Q: What surface of the target does this binder cover?

A: The target is an ArsR family transcriptional regulator from Microlunatus phosphovorus. The binder, a 68-residue helical minibinder, lies across a largely nonpolar patch of helices and neighboring loops, with charged residues around its rim. All structures and binding outcomes here are computed from modelled interfaces, not measured.

Q: These are the sequences.

Target: MGMAVTDWSAARVAVDAEALGRIGTALADPTRRRLLLALVTGPAFPSDLAADLALTRGNVSNHLACLRGCGLVSTTPVGRRVRYELADPRLAERWPSWRSWC

Starting binder: SERARRFLEGIEAAIEFFEDQGGSPRAIRWLFRIARNALRRARERGDDDFEELREIFRALVERFRARQ

Predicted structure:
């Protein structure tokens, strides 16, 4: 028996219900804005972001966890490391929402 | 509402920062798409502050376009 799609959808909906306030709070922090801008050019590892922004790896990891928790970034494992990238706003909810933005 | 104020302040700070860093339209478009999706979900839930949030979002988009 596989994971139920409705369970993921309900969890995603609950996270999305909180997202507007959490997005605002996350973006109020200047370090998190710097991290998001660095990710615009492509995915990056926390160690590279720390070096580029002159921050500790622990500090970067804590901020990236916050950004992941509010849905602004996503992760991909690459070997023993985890790569971060900006969240894709078109990733599935139940269907693409581009039709509803108008 | 407090959520609307946090949304406005955070998005506005991010836009100003992204513009100061060389006017990264990809970052700002990405941010608007993320915000639009979250706003759409607030509409679907029937959130009481949806209209306030929608007006804040519209005003931010207009301001960005006027600067381009």
């Amino acid at each position: 028996m596989g994971m139920a799609v409705t369970d993921w959808s309900a969890a995603r909906v609950a996270v999305d219900a909180e997202a507007l306030g959490r997005i605002g709070t996350a973006l109020a922090d200047p370090t998190r804005r710097r991290l998001l801008l660095a990710l615009v050019t492509g995915p990056a590892f926390p160690s590279d972001l720390a070096a580029d922004l002159a921050l500790t790896r622990g500090n970067v990891s804590n901020h990236l966890a916050c950004l992941r928790g509010c849905g602004l970034v996503s992760t991909t494992p690459v070997g023993r490391r985890v790569r971060y990238e900006l969240a894709d706003p078109r990733l599935a909810e139940r269907w693409p929402s581009w039709r509803s933005w108008c | 509402s407090e959520r609307a104020r946090r949304f406005l302040e955070g998005i506005e700070a991010a836009i100003e920062f992204f513009e100061d860093q060389g006017g990264s339209p990809r970052a700002i478009r990405w941010l608007f798409r993320i915000a639009r999706n979250a706003l759409r979900r607030a509409r679907e839930r029937g959130d009481d502050d949806f209209e306030e949030l929608r007006e804040i979002f519209r005003a931010l988009v207009e301001r960005f376009r006027a600067r381009q």

Each design makes its swaps in the template, the best binder so far. Take G10F/A13D/F18L/W30I. The binder's G10 grazes target G24, L27 and A28, while A13 meets target R33 and F18 target L37. W30 rests against target L36, L72, L86 and P89 and hydrogen-bonds to the backbone of A87. Would this count as affinity maturation?

A: No, predicted affinity erodes sharply, and no reliable pose emerges. Phenylalanine may crowd the space over glycine, and isoleucine cannot make tryptophan's hydrogen bond, but the four swaps cannot be separated.

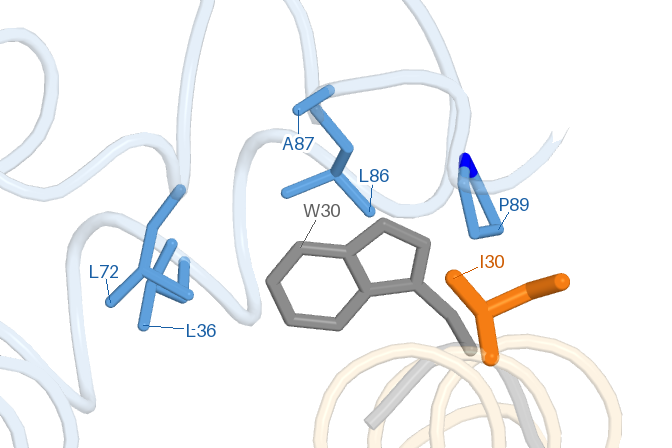
W30I laid onto the template's pose near target L36, L72, L86, A87 and P89, with the old side chain gray, the new one orange and target residues blue. Dashes in these pictures mark polar contacts in a single prediction; the description keeps to bonds found in a majority of the models.

Q: W30L/F50Y changes that same tryptophan, along with F50 in the binder's third helix, which has no steady target contact. Is the binder improved?

A: It appears not; predicted binding worsens greatly, with no dependable pose. W30L is the likelier cause, since leucine has neither the broad ring nor its NH donor.

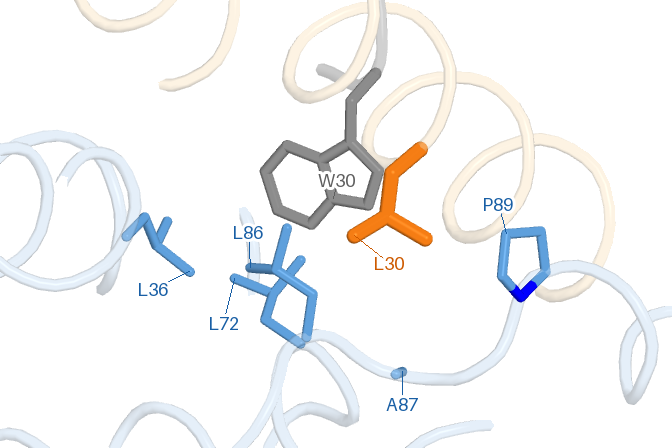
W30L beside target L36, L72, L86, A87 and P89.

Q: The binder's E19 makes no lasting contact, and its A38 sits on target L20. Which direction does binding move with E19P/A38L?

A: Far downward in the prediction, and the placement is uncertain. Proline within the first helix probably disrupts its backbone hydrogen bonding, which could mask whatever the leucine does.

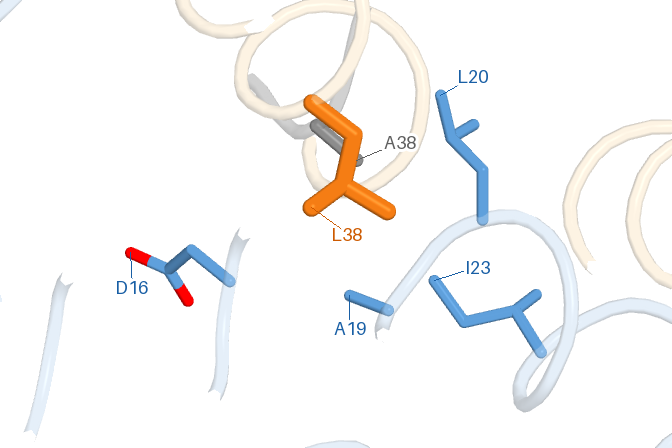
A38L laid onto the template's pose near target D16, A19, L20 and I23.

Q: The binder's R26 touches target V40, L31 brushes target L27, R36 has no steady partner, and R40 forms a salt bridge with target E93. Classify R26A/L31G/R36Y/R40Q as affinity-enhancing, affinity-reducing or neutral.

A: Strongly affinity-reducing, as modelled, with no trustworthy pose. Glutamine gives up the charge pair, and glycine may loosen the second helix; either could contribute.

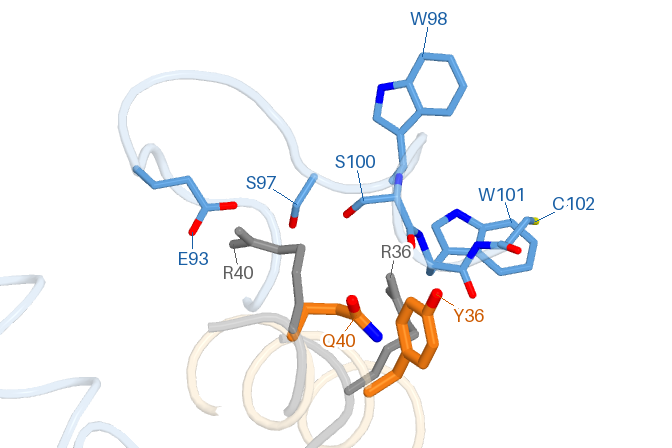
R36Y and R40Q laid onto the template's pose near target E93, W98 and W101.

Q: Consider I11Q/R36D/R45V. The binder's I11 lies on target L27 and R45 on target A17, while R36 is free. Does it raise, lower or preserve binding?

A: It lowers predicted binding. Q11 only skims target I23 and L27, V45 meets target V13, and D36 stays free. Binder R3 also slips from target L20 and G21. A polar amide at 11 probably suits these nonpolar neighbors poorly.

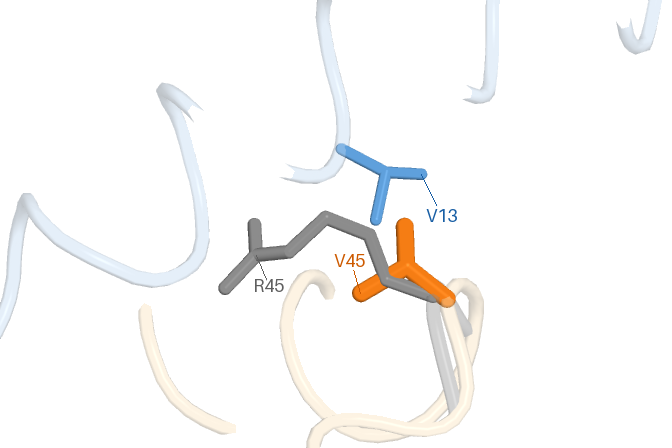
R45V near target V13, with the old binder laid onto the new pose.

Q: Would R26K/A38Q/R45M/L53M mature affinity? The binder's R26, A38 and R45 touch target V40, L20 and A17 respectively, and L53 just reaches target L20.

A: No, computed affinity erodes badly. K26 keeps target V40, Q38 meets L20 and I23, M45 shifts to D16, and M53 settles on L20. Binder R3 and A13 lose some packing. Pressing a polar glutamine against two hydrophobic side chains may be costly, though it is not tested alone.

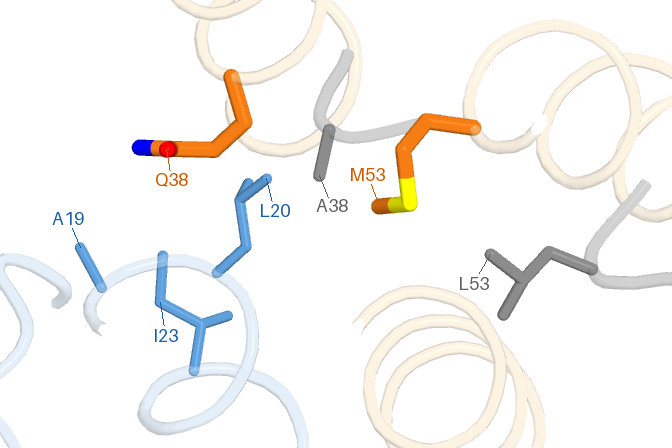
A38Q and L53M beside target A19, L20 and I23.

Q: The binder's E9 has no stable contact, and A27, in its second helix, hardly reaches target L37 and V40. Is the binder improved by E9A/A27L?

A: It appears so; predicted binding improves, and this becomes the template. The new leucine packs against both target residues, while A9 stays clear. Binder F18 picks up target R33 and L36, as A13 and W30 respectively let go of them. Leucine likely fills a nonpolar gap that alanine leaves open.

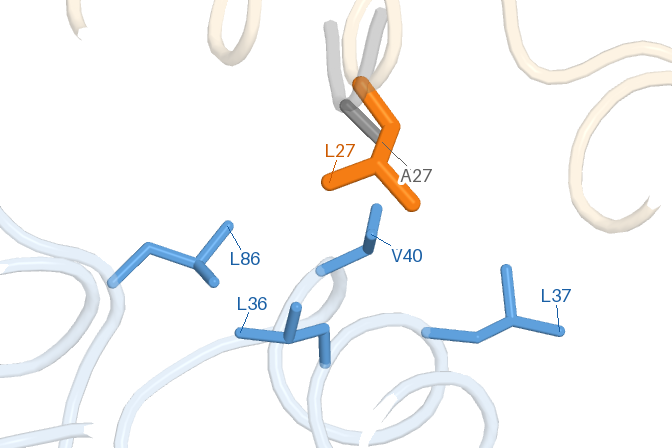
A27L beside target L36, L37, V40 and L86.

Q: The binder's R6 lies against target G21, A38 touches target L20, and A42 grazes it. Which direction does binding move with R6Q/A38L/A42V?

A: Downward, by prediction. Q6 stays on target G21, L38 covers A19 and L20, and V42 reaches D16 and A17. However, binder R3 loses its hydrogen bond to the backbone of target A17 and its packing on L20. Changes near the binder's N-terminus may outweigh the added nonpolar contact.

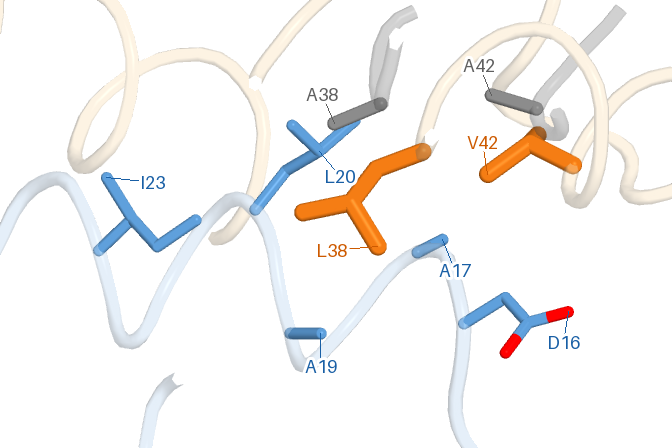
A38L and A42V beside target D16, A17, A19, L20 and I23.

Q: Classify L27A/F32M/A38V/R41A. The binder's L27 covers target L37 and V40, F32 has no regular partner, A38 meets target L20, and R41 lightly touches target D16, A92, E93 and R94.

A: Affinity-reducing in the model. V38 meets target V15 and L20, M32 remains free, and A41 scarcely touches V15. Binder A27 withdraws from target L37 and V40, and F18 loses target R33 and L36. Undoing the earlier leucine's packing plausibly explains part of the drop.

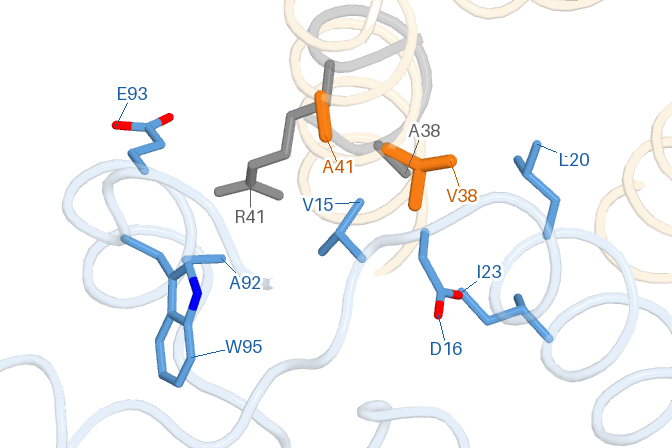
A38V and R41A near target V15, D16, L20, I23 and E93.

Q: Consider F17Q/W30L/F50Y. The binder's F17 spans target R33, R34 and L37, W30 holds target L72, L86, P89 and the A87 backbone, and F50 is off the interface. What happens to binding?

A: Predicted binding falls steeply. Q17 hydrogen-bonds to target R33 but gives up R34 and L37. L30 keeps target L86 and P89 without L72 or the hydrogen bond, and Y50 stays clear. Binder N37 also loses its bond to the backbone of target P89. Both interface rings seem hard to replace with smaller groups.

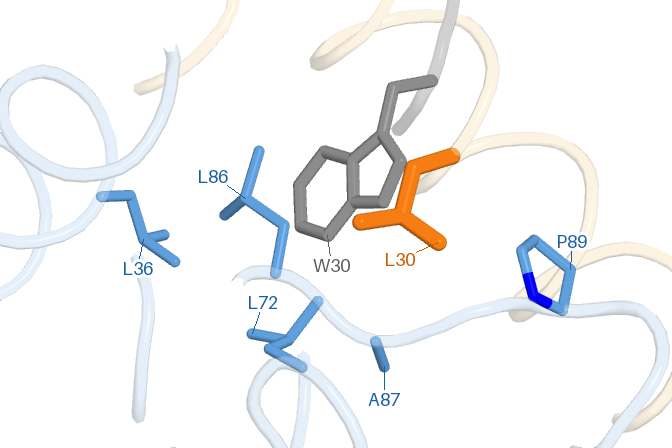
W30L near target L36, L72, L86, A87 and P89.

Q: Would W30L/A38L be an affinity-maturing change? Binder W30 starts with those same contacts, and A38 with target L20.

A: No, predicted affinity erodes severely. L38 spreads over target A19, L20, I23 and W98, but L30 retains only A87, and binder I34 and N37 both lose target P89. The tryptophan probably seats this whole stretch of the second helix.

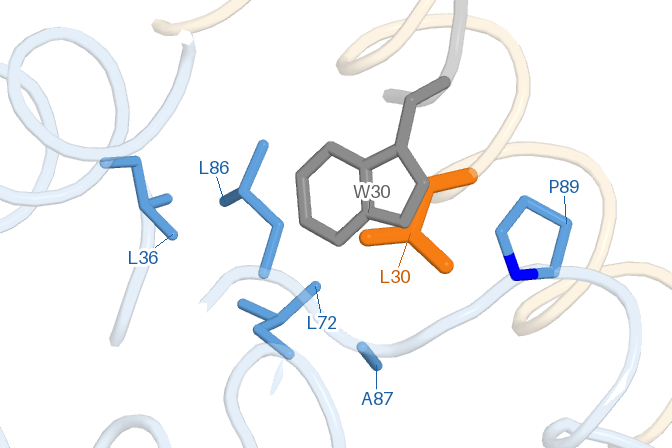
W30L among target L36, L72, L86, A87 and P89.

Q: Neither G23, in the loop after the binder's first helix, nor F50 steadily touches the target. Is the binder improved by G23P/F50Y?

A: It appears not; modelled binding worsens. P23 gains packing on target L37 and V40, and Y50 still touches nothing consistently. The contacts do not explain the decline.

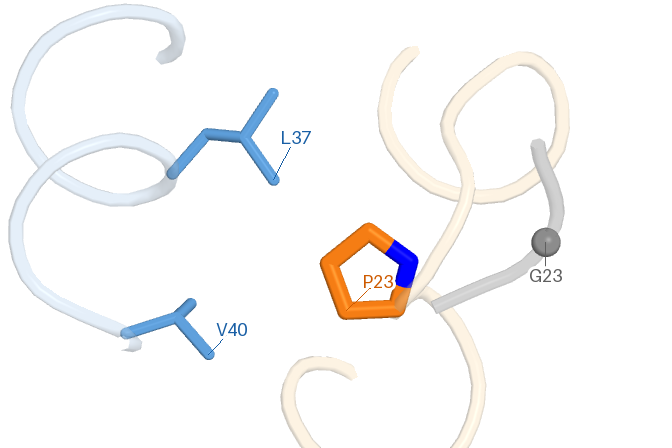
G23P near target L37 and V40, with the old binder laid onto the new pose.

Q: The binder's F7, L31 and R33 rest on target L20, L27 and P89 respectively. R45 touches target V13, D16 and A17, bonding to the D16 backbone. Which way does binding move with F7L/L31F/R33T/R45M?

A: Steeply downward in the prediction, leaving no credible pose. All four positions contact the target, so poorer packing and the lost hydrogen bond may add up.

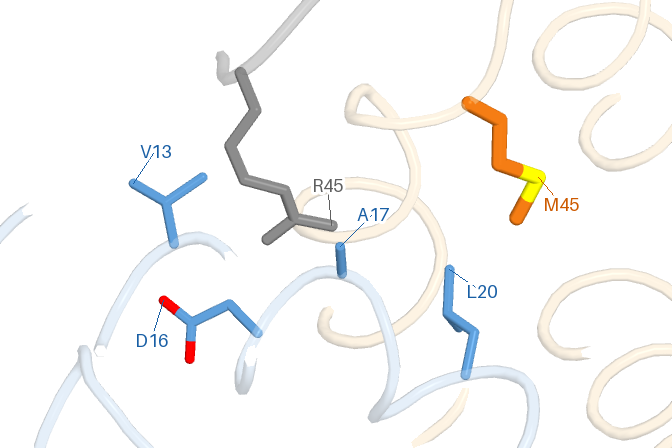
R45M laid onto the template's pose near target V13, D16, A17 and L20.

Q: Classify R3G/F7W/F18I/L31I. The binder's R3 bonds to the backbone of target A17 and touches L20 and G21. F7 meets target L20, F18 target R33 and L36, and L31 target L27.

A: Heavily affinity-reducing, as computed, and the pose is unresolved. Glycine and two beta-branched isoleucines may weaken the helices while tryptophan crowds the interface, but no single cause can be assigned.

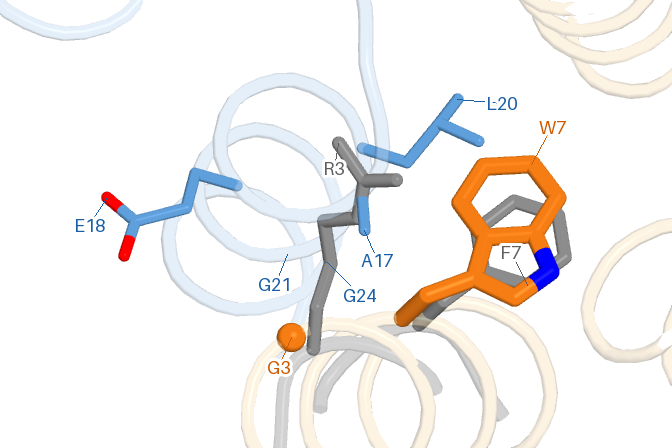
R3G and F7W near target A17, E18, L20, G21 and G24.

Q: Consider R3A/A38L/A42V. Binder R3 has the contacts just described, A38 sits on target L20, and A42 only brushes it. Does this raise, lower or preserve binding?

A: It raises predicted binding and becomes the template. A3 keeps target A17, L38 covers A19, L20 and I23, and V42 meets D16. Binder R6 gains a hydrogen bond to the backbone of target G21, and L53 reaches target A17. The same A38L/A42V pair fares worse with R6Q, so keeping R6, trimming R3, or both likely lets the larger side chains settle.

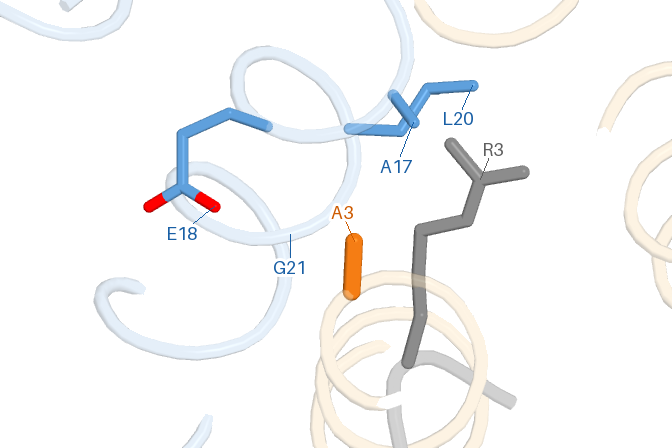
R3A beside target A17, E18, L20 and G21.

Q: Would F17N/R29A/R45S/D49R mature affinity? The binder's F17 covers target R33, R34 and L37, R29 is free, R45 touches target D16, and D49 skims target A17.

A: No, expected affinity erodes greatly. N17 holds only target R33, A29 stays free, and S45 touches target V13. Binder R49 forms a salt bridge with target E18, but that apparently cannot offset the losses, most plausibly the ring at 17.

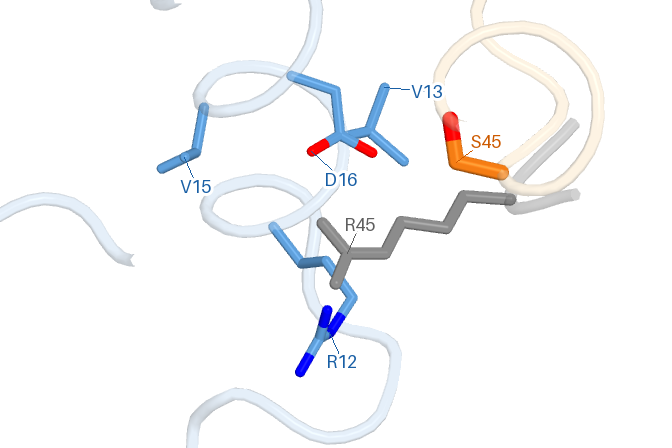
R45S near target R12, V13, V15 and D16.

Q: Is the binder improved by F17H/R33Q/L53N? Its F17 covers the same three residues, its R33 rests on target P89 near the like-charged R90, and L53 meets target A17 and L20.

A: It appears not; predicted binding is much weaker. H17 hydrogen-bonds to target R33 but loses R34 and L37, Q33 keeps P89, and N53 loses steady contact. Relieving the charge repulsion seems a poor trade for two hydrophobic side chains.

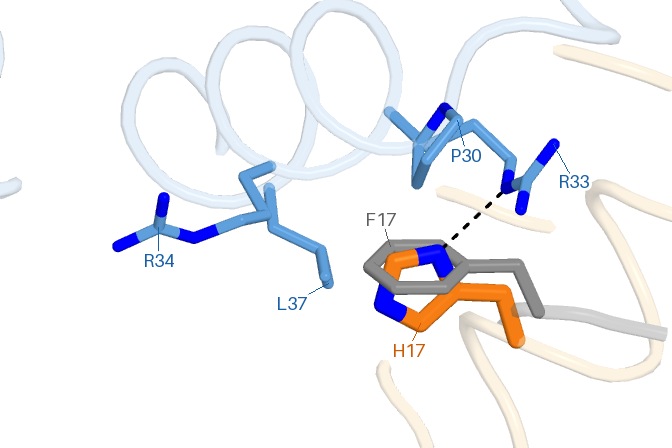
F17H beside target P30, R33, R34 and L37.

Q: The binder's I11 lies on target L27 and R45 on target D16, while G23 and F50 lack steady contacts. Which direction does binding move with I11F/G23P/R45S/F50Y?

A: Upward, as predicted, making this the template. F11 spans target I23 and L27, S45 hydrogen-bonds to the backbone of target V15, P23 grazes target L37, and Y50 stays clear. Binder R41 gains target E93, though L38 loses target I23. Since G23P/F50Y alone scores worse on an earlier template, the wider ring at 11 and the serine's bond are the likelier contributors.

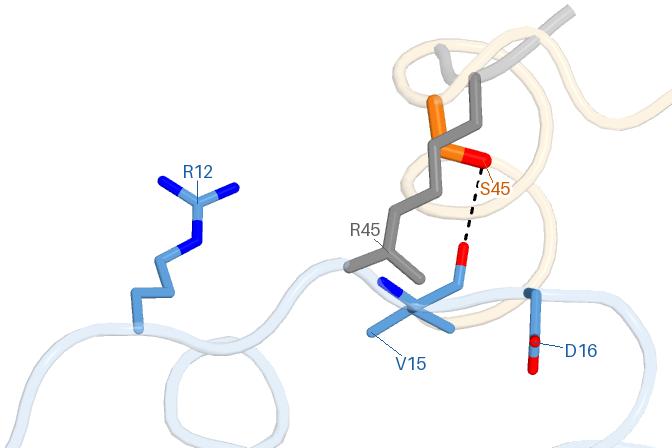
R45S beside target R12, V15 and D16.

Q: Classify P25K/L27A/I34L/A35F. The binder's P25 is free, L27 covers target L37 and V40, I34 meets target P89 and W95, and A35 just touches target L20.

A: Markedly affinity-reducing in the prediction. A27 pulls back from both partners, L34 shifts to target L72, and neither K25 nor F35 finds steady contact. Binder R6 loses its salt bridge with target E18 and its bond to G21, and F11 loses target I23. Weaker packing along the second helix may shift the whole binder.

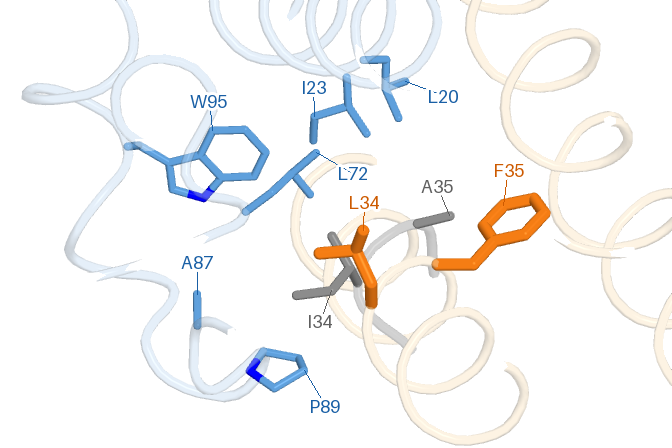
I34L and A35F near target L20, I23, L72, P89 and W95.

Q: Which design is best overall?

A: The one carrying E9A/A27L, R3A/A38L/A42V and I11F/G23P/R45S/F50Y. It has a confident modelled interface and is predicted to bind far better than the start.

Final binder: SEAARRFLAGFEAAIEFFEDQGPSPRLIRWLFRIARNLLRRVRESGDDDYEELREIFRALVERFRARQ

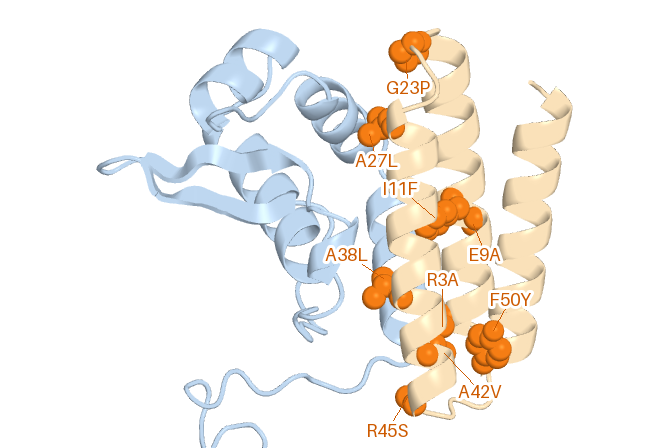
The final complex, with the target pale blue, the binder pale orange and side chains that differ from the start as orange spheres.

Q: What does this target want from a binder?

A: The predictions favor broad hydrophobic coverage. That means tryptophan at binder position 30, against target L72, L86 and P89 and bonded to the A87 backbone, and phenylalanine at 17, across target R33, R34 and L37. Leucine at 27 suits target L37 and V40. Binder F7, F11, L38 and L53 cover the strip around target L20, I23 and L27, while F18 meets target L36 and I34 meets target P89 and W95.

At the rim, the favored design pairs binder R6 with target E18 and R40 with target E93. Its N37, R41 and S45 hydrogen-bond to the target's backbone, and position 3 is small.

The predictions disfavor designs that shrink 27 or 30, put polar residues at 11, 17, 38 or 53, or place proline or new glycines within helices. These swaps all come in groups, so the best-supported lessons are those that recur, at 17, 27 and 30.